Exploring a minibinder against a bacterial DUF4325 protein

The target is a bacterial DUF4325 domain-containing protein.

Target sequence: MIYDIYSLIGENCMTPNDGQKIYHKIHPQLVAGRPVELDFSKVKIFASPFFNFAIGQLLRDIQPNELNCLLKVSNLNLVGQQVLKQVIENSKRYYSDDQIREAIDAVMREQAESV

Starting binder sequence: MTALERFRRVVREHEEEIFRYLRMMKEADSMEELKAVLLDLLLAFADELGLFEMSGEEVKEVVREFFRIYREMQ

Structure prediction before any mutation:
């Protein structure tokens, strides 16, 4: 399935909210093993929060090699490519780093137990 | 510089963006959503924080400080 990002978001892909919109559309498809393409034609401006929420978050429960097979990103300008590359690298490091993940989860448990 | 000092500098130098993250946390409906917002903040500033060079204890210190700021905003 091909998603026209300009039609869904507009020319500025910058916010967590917009990233979440894309994540919620594509995550069920990808978990089901269905191919997805994100077409960034006409999109001009990018920031990491958009990509962290839309794509980085997928690495929580989809392996990098499976994501590479199922998710295609097209027509992304050079700035968008650089931002996305950094987002993916950081997300891969995070989801593969048990120490950082466990530390964050430990504090989340502490905060949930506060009365 | 300690990890906590780097975090405090990020908060100071990026005050408006940090407050956007705090507002997103206030609107979150679950601990899972809170964790997702927190994670995006940490990854967005990973280089300035030195996130991937932190020990587990340094990560805990930074995350606890973030929650302290969040609760003070309430």
């Amino acid at each position: 399935m091909i998603y026209d990002i300009y039609s869904l978001i507009g020319e500025n892909c910058m916010t967590p909210n917009d990233g979440q919109k894309i994540y919620h559309k594509i995550h069920p498809q990808l978990v089901a093993g269905r191919p997805v393409e994100l077409d960034f034609s006409k999109v001009k401006i990018f920031a990491s929060p958009f990509f962290n929420f839309a794509i980085g978050q997928l690495l929580r429960d989809i392996q990098p090699n499976e994501l590479n097979c199922l998710l295609k990103v097209s027509n992304l300008n050079l700035v968008g490519q650089q931002v996305l590359k950094q987002v993916i690298e950081n997300s891969k490091r995070y989801y593969s780093d048990d120490q950082i993940r466990e530390a964050i989860d430990a504090v989340m448990r502490e905060q949930a137990e506060s009365v | 510089m300690t990890a906590l000092e780097r975090f405090r500098r990020v908060v100071r130098e990026h005050e408006e963006e940090i407050f956007r993250y705090l507002r997103m946390m206030k609107e979150a409906d679950s601990m899972e959503e809170l964790k997702a917002v927190l994670l995006d903040l940490l990854l967005a500033f990973a280089d300035e924080l030195g996130l991937f060079e932190m020990s587990g204890e340094e990560v805990k210190e930074v995350v606890r400080e973030f929650f302290r700021i969040y609760r003070e905003m309430q």

However plausible they seem, all structures and binding outcomes here are computed, not measured.

Is this binder improved by E32D/L38W/F67R? In its third helix, E32 grazes target R60 and L38 grazes target I104 and M108, while F67 in the fourth helix rests against target M108 and Q111. It appears not; predicted binding worsens greatly, and no reliable pose emerges. Putting a charge beside M108 or crowding in a tryptophan could be responsible, but the effects cannot be separated.

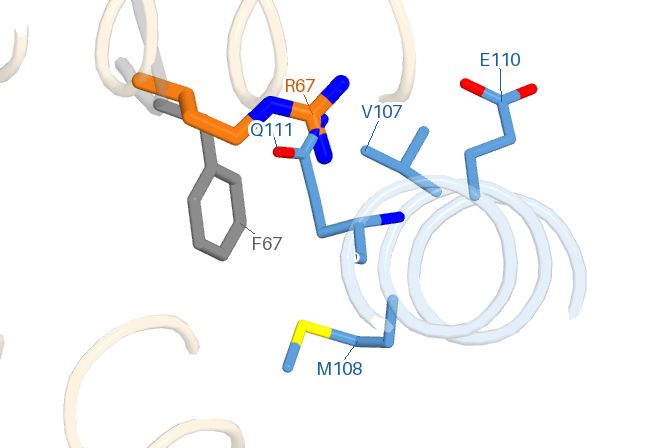
F67R is laid onto the earlier pose near target V107, M108, E110 and Q111, with the old side chain gray, the new one orange and target residues blue. Here and below, any dashes link polar atoms that lie close in one sampled model; the text follows the consensus of the predictions, so the two can differ.

Say we engineer A44S into the binder's third helix, where alanine brushes target S48 and N52. Gain, loss, or no real change in modelled binding? No real change is predicted. The serine only skims S48, although binder D40 gains a hydrogen bond to that residue. Serine may be too short to add much here, and the starting design remains the current lead.

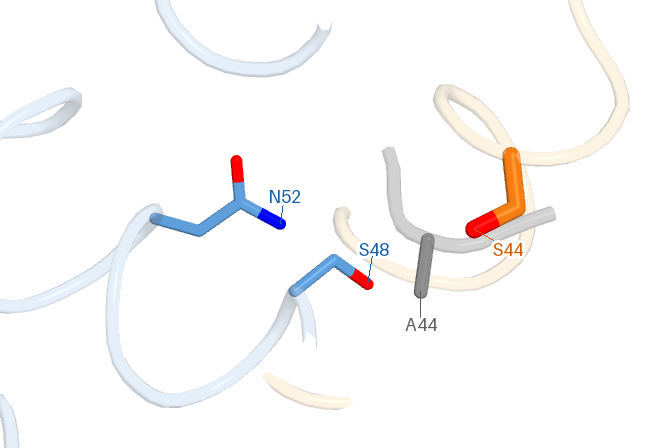
A44S is shown beside target S48 and N52.

Is the M1P/L51F variant expected to bind more tightly than the current lead? Both binder positions lie in loops, M1 without lasting target contact and L51 just reaching target I100. No, it is predicted to bind about as tightly. P1 stays unengaged, and F51 settles against I100, but binder F52 loses that same contact and binder L42 leaves target I104. This looks like an exchange of hydrophobic contacts with no net benefit.

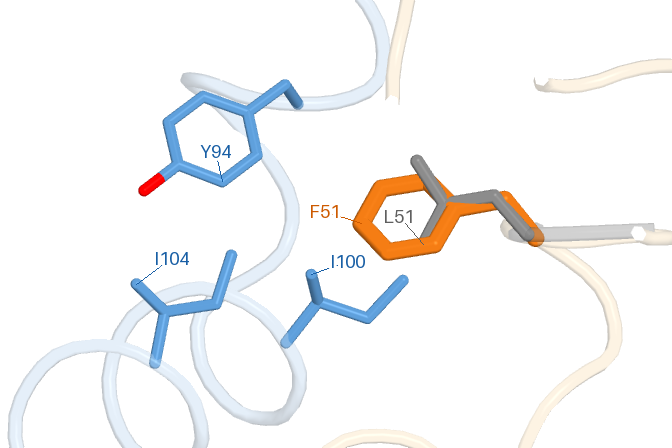
L51F is shown with target Y94, I100 and I104.

Is the binder improved by F19R/M24F in its second helix, where F19 has no regular target partner and M24 leans on target P16? It appears not; predicted binding hardly changes. R19 makes no lasting contact either, and F24 takes over the contact with P16. In this setting, the ring seems simply to stand in for methionine.

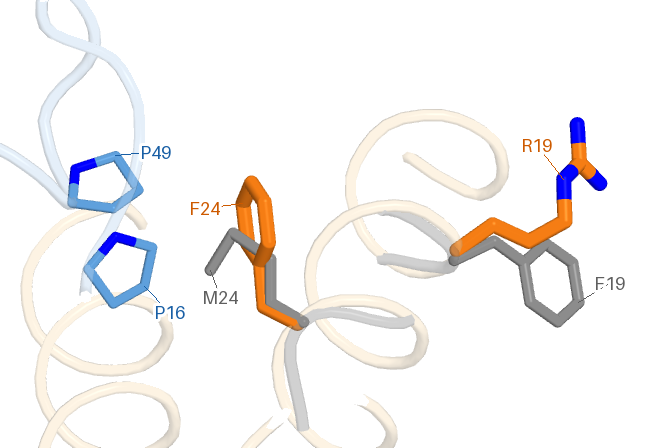
M24F and F19R are shown with target P16 and P49, the old binder laid onto the new pose.

Say we introduce E32D/V63S/R71K. Binder E32 brushes target R60, while in the fourth helix V63 meets target V107 and R71 hydrogen-bonds to target Q111. Gain, loss, or no real change? The prediction is no real change. D32 drifts from R60, S63 still touches V107, and K71 bonds to target Q111 and S114. The replacements probably preserve enough of the original contacts to be tolerated.

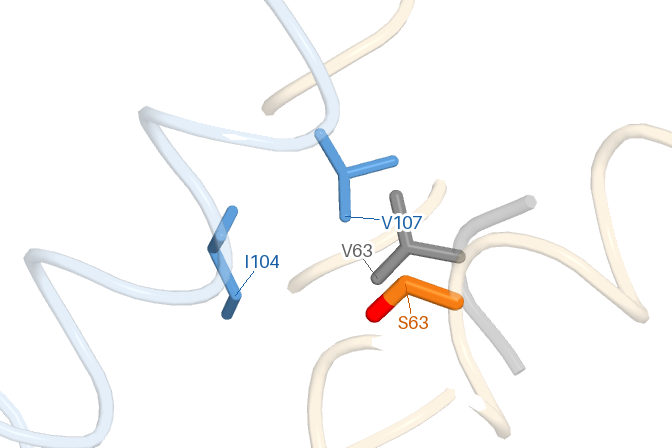
V63S is shown near target I104 and V107.

Is F52V/F67D/R71Y predicted to give tighter binding than the current lead? The binder's loop residue F52 nestles among target N90, R93, Y94 and I100, F67 lies against target M108 and Q111, and R71 bonds to Q111. No, modelled binding is far weaker, with no trustworthy pose to inspect. Losing both phenylalanines plausibly strips away nonpolar packing, and position 67 again receives a charge, but no single mutation can be blamed.

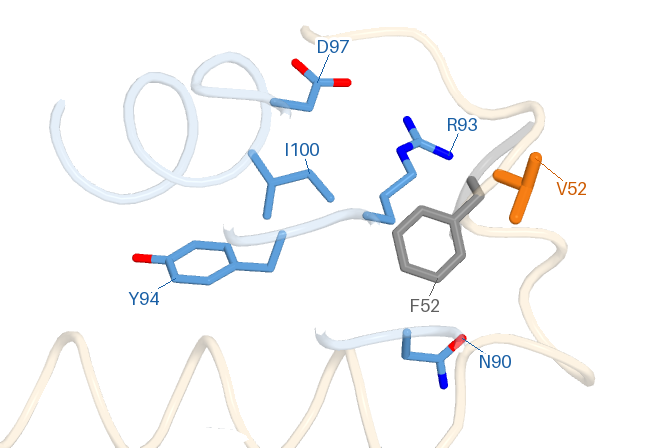
F52V is shown among target N90, R93, Y94, D97 and I100.

Is the binder improved by F52Y/V59I/V63A? Here F52 sits among target N90, R93, Y94 and I100, and the fourth-helix valines touch target A103 and V107, respectively. It appears not; predicted binding worsens. Y52 hydrogen-bonds to the N90 backbone but loses its packing against Y94. I59 additionally reaches I100, and A63 keeps V107. The hydroxyl may draw the ring away from a useful aromatic contact, though the other mutations could contribute.

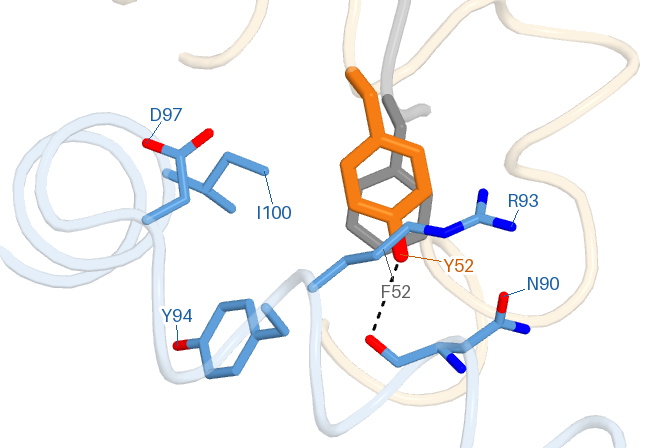
F52Y is shown with target N90, R93, Y94, D97 and I100.

Say we make V63M alone, lengthening a binder side chain that rests on target V107. Gain, loss, or no real change? No real change is expected. Methionine spans target I104 and V107, and binder L34 now meets target M108. Since serine is also tolerated, size seems to matter little at position 63. The starting design is still the current lead.

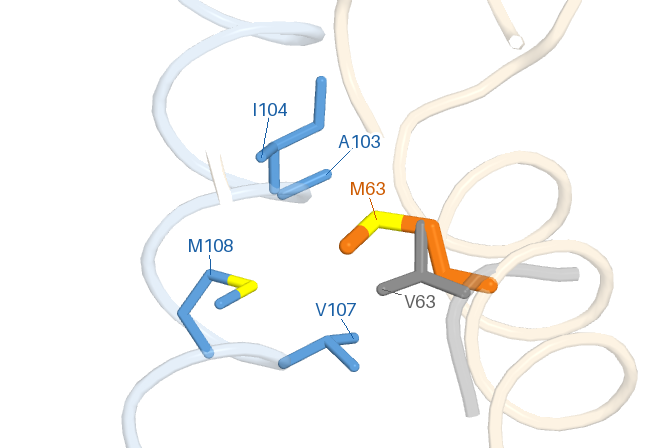
V63M is shown alongside target A103, I104, V107 and M108.

Is the M24F/D29K/L43F variant expected to bind more tightly than the current lead? Binder M24 touches target P16, D29 sits in a loop without a target partner, and L43 in the third helix meets target N90. Yes, it is predicted to bind far more tightly, and it becomes the current lead. F43 lies against target N90, S91 and Y94, with a backbone hydrogen bond to N90. F24 covers target P16 and P49, while K29 stays unengaged. Binder V37 also reaches target F53, and binder D40 bonds to target S48. Because M24F made little difference earlier, the broad ring at 43 is the likeliest contributor, though this step does not isolate it.

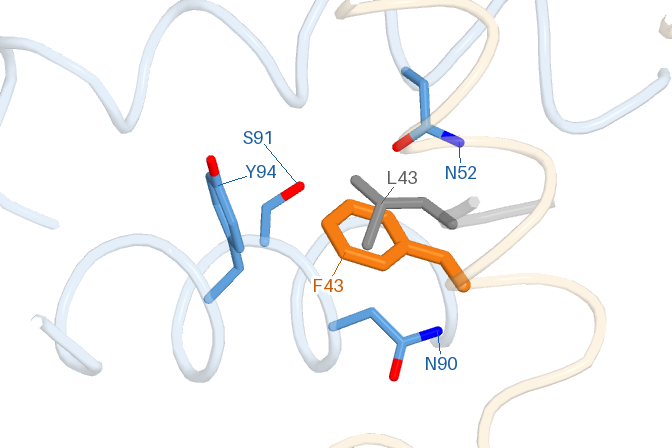
L43F is shown among target N52, N90, S91 and Y94.

Is this binder improved by F43R, which replaces the ring lying against target N90, S91 and Y94? It appears not; computed binding worsens sharply. Arginine touches target N52 and hydrogen-bonds to S91 but gives up N90 and Y94. Farther off, binder M31 loses target Q111 and A112. This single mutation suggests that a flexible, charged side chain cannot replace aromatic packing here, even when it finds a polar partner.

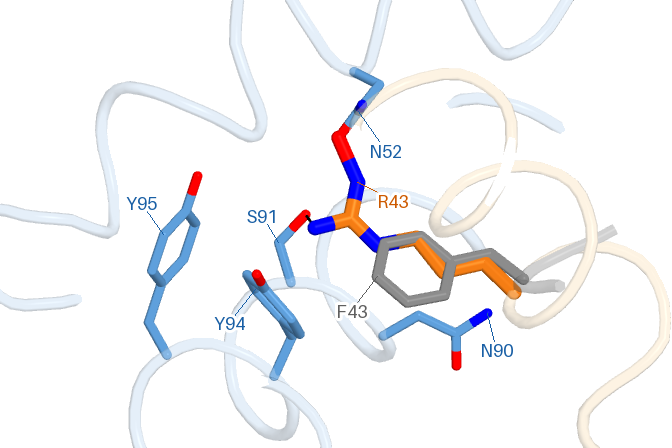
F43R is shown with target N52, N90, S91, Y94 and Y95.

Say we engineer F43Q/V59F/F67Y into the current lead. Its F43 contacts target N90, S91 and Y94, V59 contacts target A103 and I104, and F67 contacts target M108 and Q111. Gain, loss, or no real change? A large predicted loss, with no dependable pose. Glutamine probably lacks the flat nonpolar surface that suits position 43, although extra bulk at 59 or the hydroxyl at 67 may also interfere.

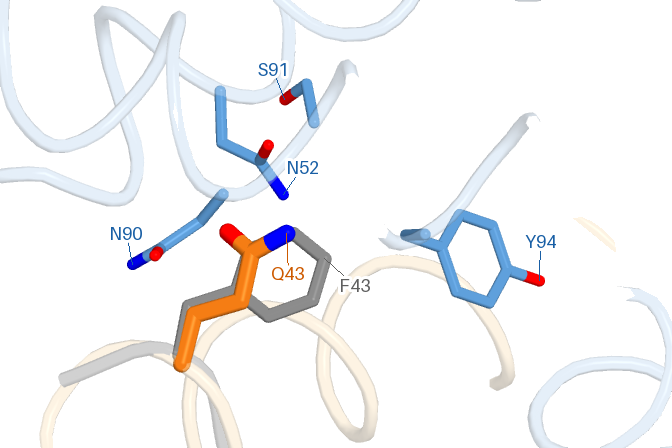
F43Q is shown near target N52, N90, S91 and Y94.

Is M31L/F43L/G56S predicted to bind more tightly than the current lead? In the binder's third helix, M31 touches target M108, Q111 and A112, and F43 touches target N90, S91 and Y94. G56 in the fourth helix skims target Q99 and A103. No, it is modelled to bind much less tightly. L31 loses Q111, S56 settles on Q99, and L43 keeps only N90. The mutations are not separated, but the result fits the idea that leucine, though hydrophobic, covers too little of this patch.

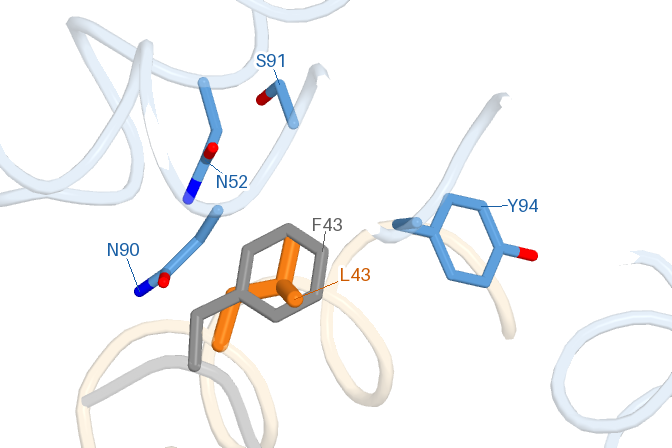
F43L is shown beside target N52, N90, S91 and Y94.

Is the binder improved by A36G, which removes a third-helix methyl group resting on target F53? It appears so; predicted binding strengthens, and the mutation joins the current lead. The G36 backbone hydrogen-bonds to target N52, while binder D40 loses its bond to that residue. Binder V37 gains target P16, and binder R71 bonds to the backbone of target Q111. Glycine usually destabilizes a helix, but here its small size may allow a closer approach.

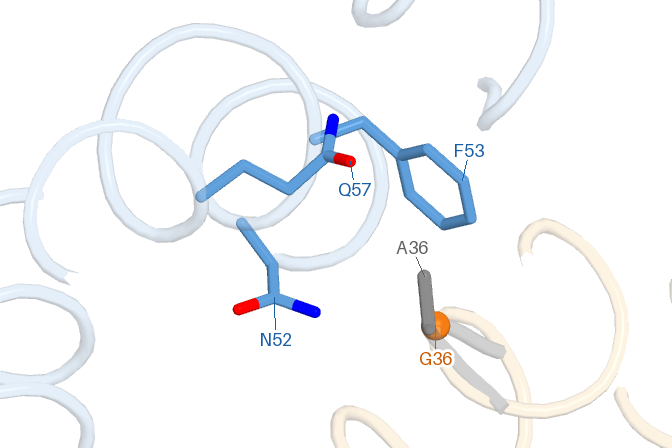
A36G is shown with target N52, F53 and Q57.

Say we put F24K into the binder, replacing the ring that covers target P16 and P49. Gain, loss, or no real change? A large loss is predicted. Lysine finds no lasting contact, and the binder also loses the G36 bond to target N52 and a salt bridge from E32 to target R60. Proline rings offer a nonpolar surface, which probably explains why methionine and phenylalanine sit there more readily than a charged side chain.

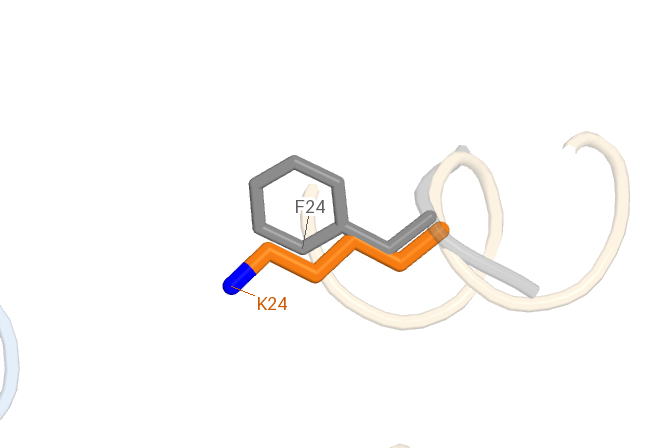
F24K is shown with the old binder laid onto the new pose.

Is A44N/F45Y expected to bind more tightly than the current lead, in which neither of these third-helix residues consistently touches the target? Yes, predicted binding is tighter, and both mutations are carried forward. N44 hydrogen-bonds to target S48, while Y45 remains unengaged. Target N52 regains its bond with binder D40 and meets binder F43, but loses its bond with G36. Asparagine may offer the reach that serine lacked, though an indirect effect of Y45 cannot be excluded.

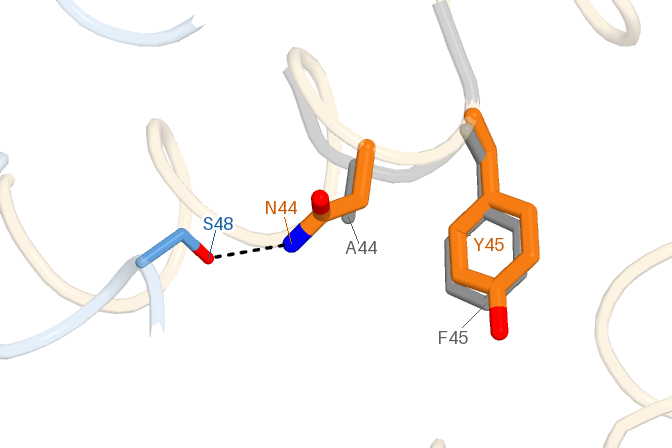
A44N and F45Y are shown with target S48.

Is this binder improved by D40N/K60L? Its third-helix D40 hydrogen-bonds to target S48 and N52 and touches P49, while its fourth-helix K60 lies along target A103 and V107. It appears not; predicted binding falls steeply. N40 keeps the S48 bond but loses the one to N52, and L60 retains only A103. The carboxylate may accept hydrogen bonds here better than an amide does, but K60L could share the blame.

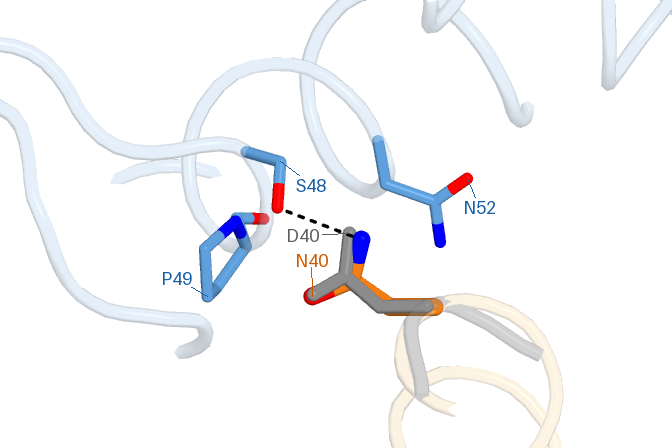
D40N is shown beside target S48, P49 and N52.

Say we introduce I18V/M31L/V63A. Binder I18 in the second helix has no regular target partner, M31 touches target Q111 and A112, and V63 touches target V107. Gain, loss, or no real change? No real change is computed, so the current lead stays. V18 remains unengaged, L31 keeps A112, and A63 keeps V107. This tolerance suggests that M31L and V63A were not the main causes of the earlier losses involving them.

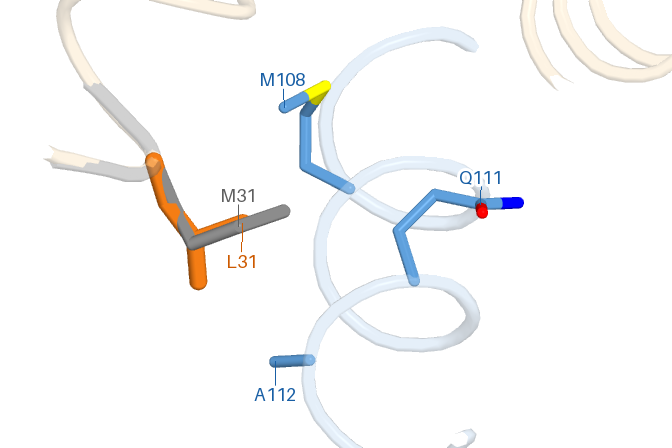
M31L is shown near target M108, Q111 and A112.

The best design overall carries M24F/D29K/A36G/L43F/A44N/F45Y. It is predicted to bind far better than the starting design, with a confidently modelled interface.

Final binder sequence: MTALERFRRVVREHEEEIFRYLRFMKEAKSMEELKGVLLDLLFNYADELGLFEMSGEEVKEVVREFFRIYREMQ

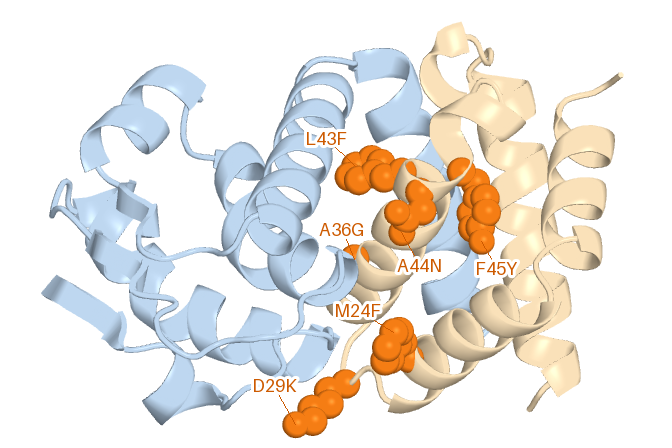
The whole final complex is shown with the target pale blue, the binder pale orange and the side chains that differ from the start as orange spheres.

What does this target want from a binder? The predictions most clearly favor phenylalanine at binder position 43, against target N52, N90, S91 and Y94, and a nonpolar side chain at 24, against target P16 and P49. Along the binder's third helix they favor glycine at 36 and, on the less direct evidence of paired mutations, aspartate at 40 bonding to target S48 and N52, with asparagine at 44 also bonding to S48.

Combined mutations also point toward keeping binder F52 against target R93, Y94 and I100, and binder F67 against target M108 and Q111. Around these sit modelled salt bridges from binder E32, K35, E53 and R64 to target R60, D105, R93 and E110, respectively, whose individual worth is untested. Binder positions 31, 63 and 71 appear more forgiving.

The predictions argue against lysine at 24 and arginine at 43, and more tentatively against glutamine or leucine at 43, valine or tyrosine at 52, and a charge at 67. Overall, they favor adding hydrogen bonds around intact aromatic packing over trading that packing for a polar contact.